The binder covered a patch of the WG repeat-containing protein from Alcaligenes where β-strands displayed aromatic and aliphatic side chains, bordered by loops bearing tyrosines and acidic residues.

Target sequence: MVLLPVFSPIAQGQSLIQDEQGWVYVNERGEAVLRPFIYDNGPDYFEEGLARFVAKGKMGFHDQSLKIWIPARYDFAFPFVDGKAKVGMDCKLIPHGEHHSVHCQHWENISNPLTAPKDQPEN

Starting 64-residue minibinder: NNVYVYIFPLPGGKQLLVGYDDDTKTLMVFLNGKLLTKEEQQEYRDIVAKALALAERDKAAARQ

Predicted complex (target, then binder):
Amino acid sequence: MVLLPVFSPIAQGQSLIQDEQGWVYVNERGEAVLRPFIYDNGPDYFEEGLARFVAKGKMGFHDQSLKIWIPARYDFAFPFVDGKAKVGMDCKLIPHGEHHSVHCQHWENISNPLTAPKDQPEN
Amino acid sequence: NNVYVYIFPLPGGKQLLVGYDDDTKTLMVFLNGKLLTKEEQQEYRDIVAKALALAERDKAAARQ
Repeated sequence: MVLLPVFSPIAQGQSLIQDEQGWVYVNERGEAVLRPFIYDNGPDYFEEGLARFVAKGKMGFHDQSLKIWIPARYDFAFPFVDGKAKVGMDCKLIPHGEHHSVHCQHWENISNPLTAPKDQPEN
Repeated sequence: NNVYVYIFPLPGGKQLLVGYDDDTKTLMVFLNGKLLTKEEQQEYRDIVAKALALAERDKAAARQ
């Protein structure tokens, strides 16, 4: 049985709760660890082992153990597809009533760090 | 880049994200972050069509 539910299975001792700011992963002491990216009523899905999170208005990616693999650096990020994710910088989220648009001045593709060997250089 | 992104709320607290890259003519549709196949997109064809129309309007406006 392999399942990646909307509320995602995470490491033991951590949980996903809602507070007044929205969804947040907390540790056993109830302290905030990180805030997943939210599509209304639910946290981001894990795609290719990574899900998006938001910190200080920027987006990054974490794994199911809440380890951050891609720091919160981008103003907007697509989920990973075929080992890559398109990410945007200098973005604005513009409401239009029934929908929102996202306008970014720069877009690039980033590679999924889980699918490529990482060098083990000194930092 | 000519990337157009629109986010539509859906019943049940879901969201549909439509991304269109005009340089590569690539359409991506995500339901709550999950990439949909072309077959799965058919359920949302009216919203996808609306998003593509918005992209054409925004593209035309940018050229003026």

The binder's first strand paired with the target backbone at His100 and Val102, its sheet covered target Phe76, Phe78 and Trp107, and its helix reached target Glu98 and His99. All structures and outcomes described here were computational predictions of the interface, and none was measured in a laboratory. Each step mutated the current lead, the best design up to that point.

## Step 1: G19V+N32I

Binder Gly19 grazed target Phe78, while loop residue Asn32 rested against target Tyr39 and Tyr45. The double mutant ranked lower than the starting design. It could not be placed reliably on the target, and the effects of the two mutations could not be separated.

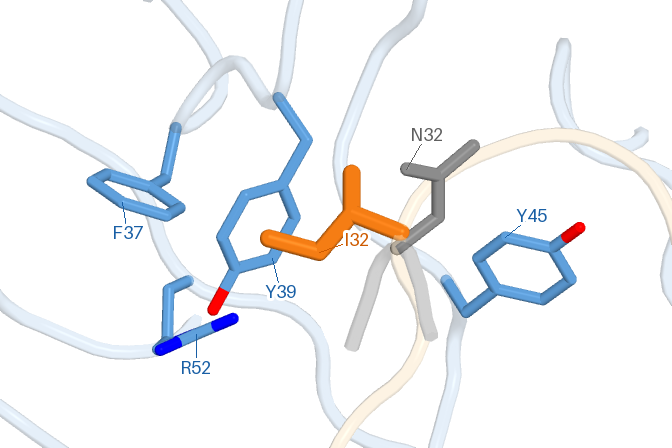
N32I is overlaid on the earlier pose, with the old side chain gray, the new one orange, and target Phe37, Tyr39, Tyr45 and Arg52 blue. Each close-up shows one of several predicted models, with close polar atoms joined by dashes; the discussion ignores those that don't recur across predictions.

## Step 2: V5Q+F30M

Val5, in the binder's first strand, contacted target Phe76, Phe78, Val102 and Trp107; Phe30, in its third, covered target Phe78, Pro79 and Val81. By the score, the variant was inferior. No dependable pose emerged, possibly because a polar amide entered a hydrophobic cluster, an aromatic ring was lost, or both.

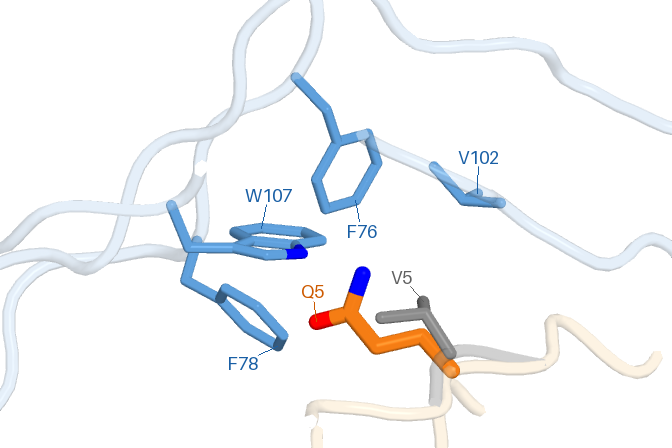
V5Q is overlaid on the earlier pose among target Phe76, Phe78, Val102 and Trp107.

## Step 3: G13Y

Gly13, in the binder's second strand, lay just within reach of target Asp40 and Asn41. Tyrosine left the rank essentially unchanged and was not kept. It packed against Asp40, a contact that apparently added little.

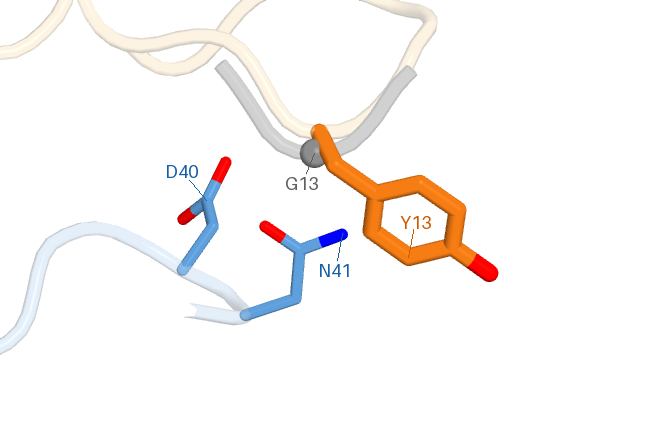
G13Y is shown beside target Asp40 and Asn41.

## Step 4: F30R+L31F

Binder Phe30 sat on target Phe78, Pro79 and Val81, and the adjacent loop residue Leu31 brushed target Tyr45. This pair ranked lower. Arg30 formed a salt bridge with target Asp44 but approached the positive charge of target Arg52. Binder Phe31 found no stable partner, and binder Gln15 left target Tyr39. Trading hydrophobic packing for mixed electrostatics may have contributed.

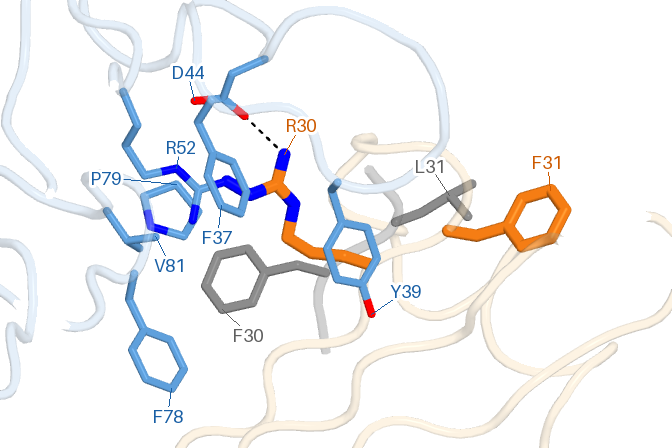
F30R+L31F is shown with target residues including Asp44, Arg52, Phe78, Pro79 and Val81.

## Step 5: V5M+Q15L

Binder Val5 occupied the target's aromatic cluster, and second-strand Gln15 leaned on target Tyr39. The result was inferior to the current lead by the score. Its placement was uncertain; methionine may have been too long for the valine site, although it was not tested alone.

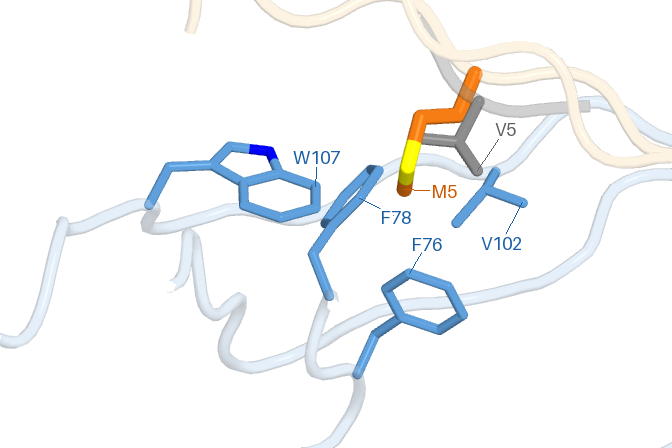
V5M is shown among target Phe76, Phe78, Val102 and Trp107.

## Step 6: V3Y+V5F

First-strand Val3 met target Lys86 and Trp107, sharing the tryptophan with binder Val5. With both valines replaced, the design ranked far lower. The prediction settled on no reliable arrangement, perhaps because two added rings crowded an already aromatic surface.

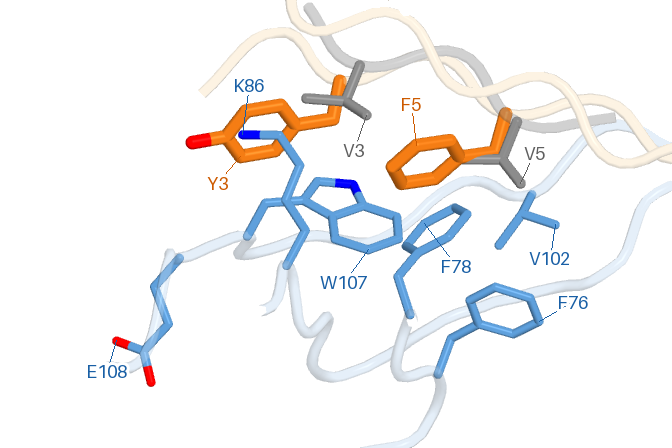
V3Y+V5F is shown with target Phe76, Phe78, Lys86, Val102, Trp107 and Glu108.

## Step 7: G13T

Binder Gly13, marginally in contact with target Asp40 and Asn41, became threonine. The variant ranked about level with the current lead and was set aside. Threonine touched the same pair just as lightly, which probably explained the lack of change.

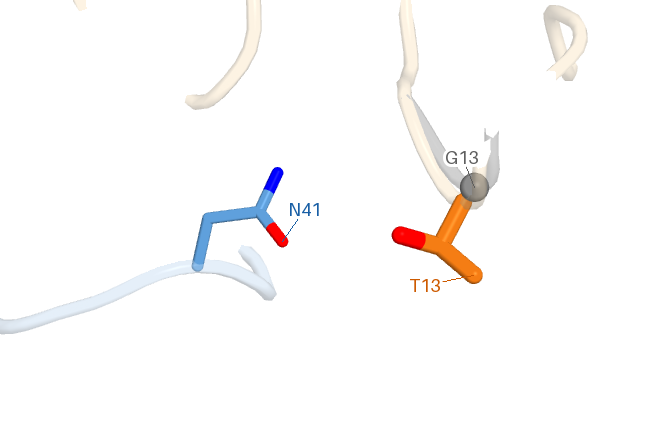
G13T is shown near target Asn41, with the old binder overlaid on the new pose.

## Step 8: I7M+G12E

Binder Ile7 shared a backbone hydrogen bond with target His100, while loop residue Gly12 skimmed target Asn41. The score placed this design lower. No trustworthy pose was obtained. Losing a β-branched residue, which favors strand geometry, or a flexible loop glycine could each have mattered.

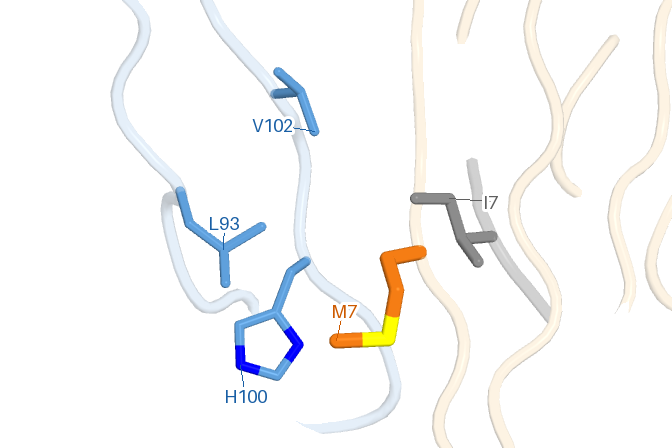
I7M is shown with target Leu93, His100 and Val102.

## Step 9: G13R+N32L

Binder Gly13 bordered target Asp40 and Asn41, and binder Asn32 contacted target Tyr39 and Tyr45. The rank hardly moved, and the current lead was retained. Arg13 only grazed Asp40, Leu32 kept Tyr45, and binder Gln15 also lost its packing against Tyr39. This edge of the interface seemed to tolerate some rearrangement.

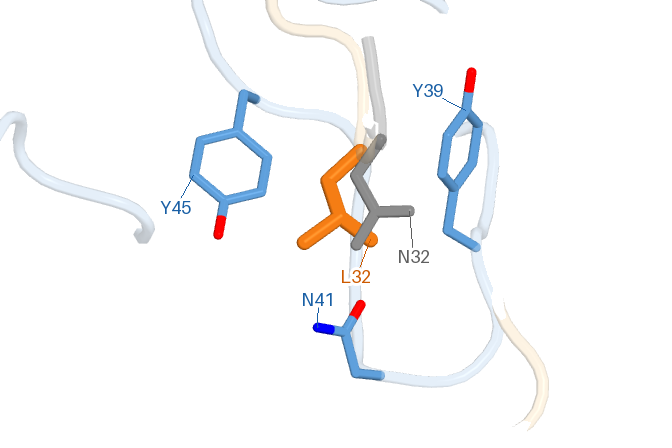
N32L is shown with target Tyr39, Asn41 and Tyr45.

## Step 10: I7Q+K34N

Binder Ile7 paired with target His100, and loop residue Lys34 lightly touched target Tyr45 and Glu47. The mutant proved inferior by the score. As in step 8, its pose was unresolved, consistent with a preference for isoleucine in the pairing strand, though neither step isolated that position.

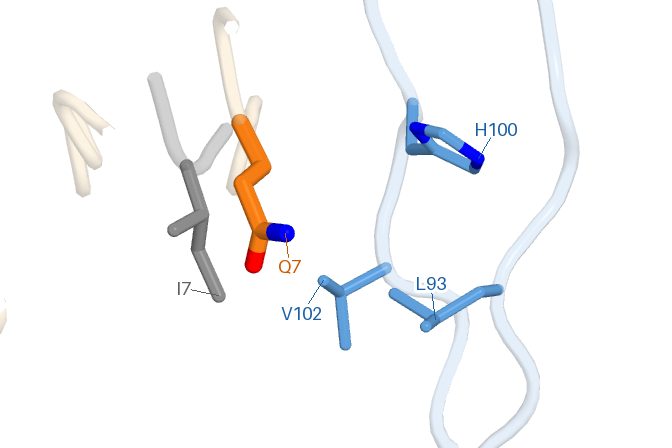
I7Q is shown with target Leu93, His100 and Val102.

## Step 11: D21L+D58V

Asp21, in the binder's second strand, formed a salt bridge with target Lys86; Asp58, in its helix, brushed target His103. The variant was comparable by the score and was not adopted. Leu21 packed against Lys86, and Val58 had no persistent contact. Packing along the lysine may have compensated for the lost charge pair.

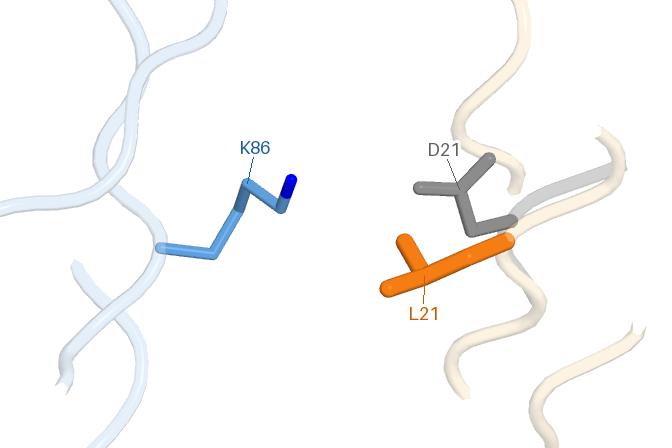
D21L is shown beside target Lys86.

## Step 12: F8W

Phe8, in the binder's first strand, lay against target His99. Tryptophan ranked higher, and this design became the current lead. Trp8 contacted target Glu98 as well as His99, while binder Ile7 gained packing against target Val102. The larger ring plausibly covered more of the loop and helped seat the strand.

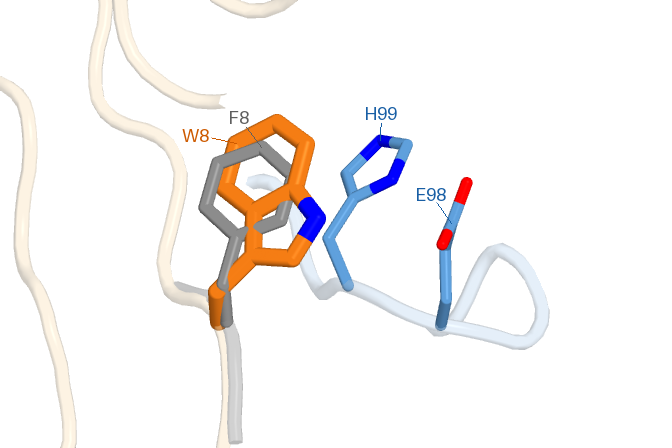
F8W is shown with target Glu98 and His99.

## Step 13: F30W+G33D

Binder Phe30 covered target Phe78, Pro79 and Val81, while loop residue Gly33 skirted target Glu47, Arg52 and Pro79. The pair ranked below the current lead. Trp30 merely grazed Arg52, as Asp33 did target Phe37. Binder Val5, Gln15 and Asp21 lost packing against target Phe78, Tyr39 and Lys86, respectively, suggesting that one or both mutations displaced the sheet.

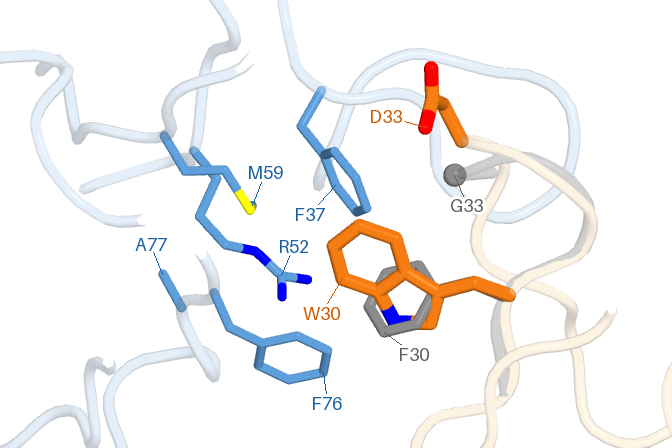
F30W+G33D is shown with target residues including Phe37 and Arg52, with the old binder overlaid on the new pose.

## Step 14: G33W

Binder Gly33, close to target Glu47, Arg52 and Pro79, was next mutated alone. By the score, tryptophan was inferior. It made only glancing contact with target Asp40, and binder Asp21 and Leu35 lost packing against target Lys86 and Val81, respectively. The loop probably needed glycine's small size or backbone freedom.

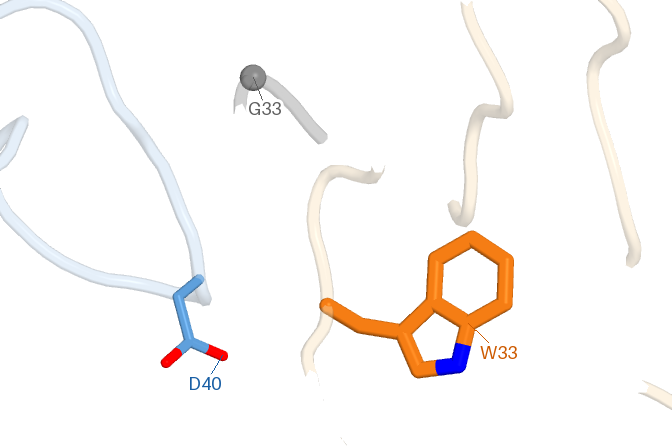
G33W is shown near target Asp40, with the old binder overlaid on the new pose.

## Step 15: V3I+Q15L

Binder Val3 contacted target Lys86 and Trp107, and binder Gln15 met target Tyr39. The design roughly tied with the current lead and was not carried forward. Ile3 added target Phe78 to its contacts, and Leu15 retained Tyr39, so both appeared to be adequate substitutes. This cast further suspicion on V5M in step 5.

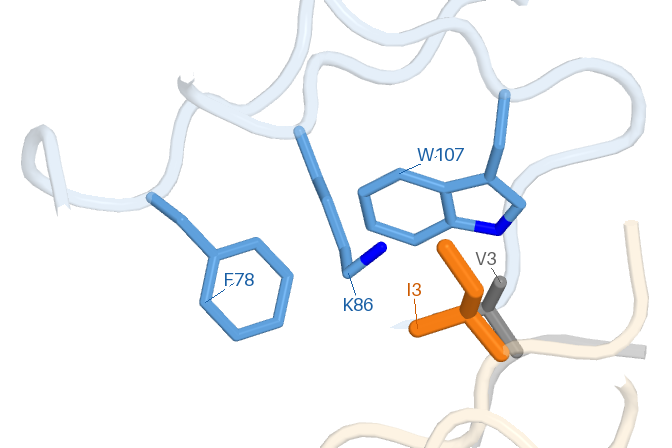
V3I is shown with target Phe78, Lys86 and Trp107.

## Step 16: N32K+K50R

In the current lead, Asn32 rested on target Tyr45, and helix residue Lys50 formed a salt bridge with target Glu98. The double mutant ranked far higher and became the current lead. Lys32 and Arg50 kept those same interactions. Elsewhere, binder Pro9 gained packing against Glu98, while binder Lys14 packed against target Asp40 and binder Gln15 made a backbone hydrogen bond to it. Binder Val3 lost target Lys86, and binder Ile7 lost target Phe76 and Val102. Added positive charge may have suited the acidic loops, but the mutated residues' contacts did not explain so large a gain, and neither mutation could be credited alone.

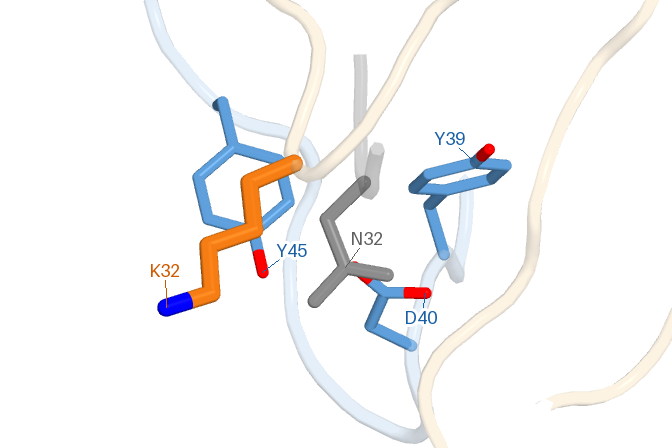
N32K is shown with target Tyr39, Asp40 and Tyr45.

## Step 17: N2F+V3Q

Near the binder's amino terminus, Asn2 brushed target Trp107, and Val3 packed against target Phe78 and Trp107. This variant was far inferior by the score. Phe2 contacted target Phe78, Lys86 and Trp107, with a backbone hydrogen bond to the last, while Gln3 only skimmed target His103. Binder Asn1 gained Trp107, and binder Ile7 regained target Phe76 and Val102, but binder Val5 lost Phe76 and binder Asp21 lost its packing and salt bridge with Lys86. The strand end seemed to have shifted, with phenylalanine taking the former valine site at a cost to neighboring contacts.

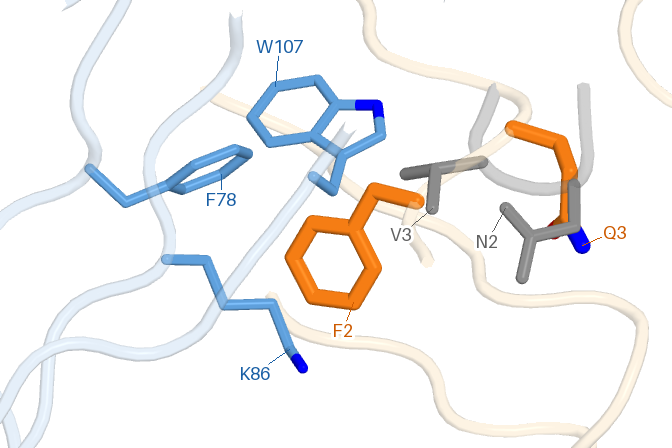
N2F+V3Q is shown with target Phe78, Lys86 and Trp107, with the old binder overlaid on the new pose.

## The resulting design

The best design overall carried F8W+N32K+K50R, ranked far higher than the start, and had a confidently predicted interface.

Final sequence: NNVYVYIWPLPGGKQLLVGYDDDTKTLMVFLKGKLLTKEEQQEYRDIVARALALAERDKAAARQ

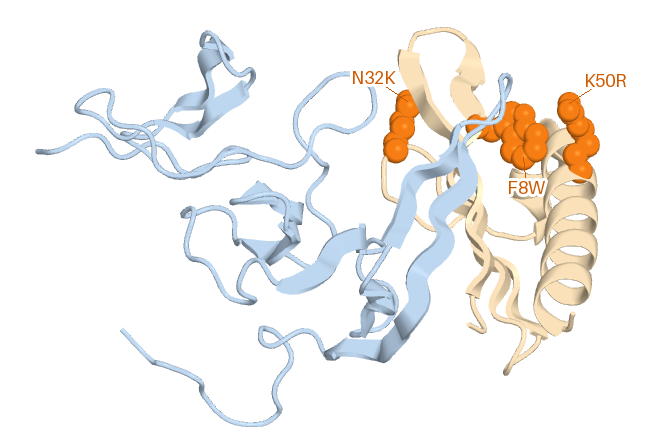
The final complex is shown with the target pale blue, the binder pale orange, and the side chains changed by F8W+N32K+K50R as orange spheres.

The predictions favored a binder strand paired with target Val102 and His100 through Val5 and Ile7, with β-branched hydrophobic side chains at binder positions 3, 5 and 7. Binder Val3, Val5, Leu17 and Phe30 together covered target Phe76, Phe78 and Trp107, and Phe30 and Leu35 of the binder reached target Val81. Around this core, the preferred binder residues were tryptophan at 8 against target His99, glycine at 33, and the combination of lysine at 32 against target Tyr45 with arginine at 50 opposite target Glu98. Binder positions 13, 15 and 21 accepted substitutions without evident benefit. The predictions argued against bulk at position 33 and, on the evidence of paired mutations only, against polar or aromatic residues at 3 and 5, long flexible ones at 5 and 7, and replacement of Phe30.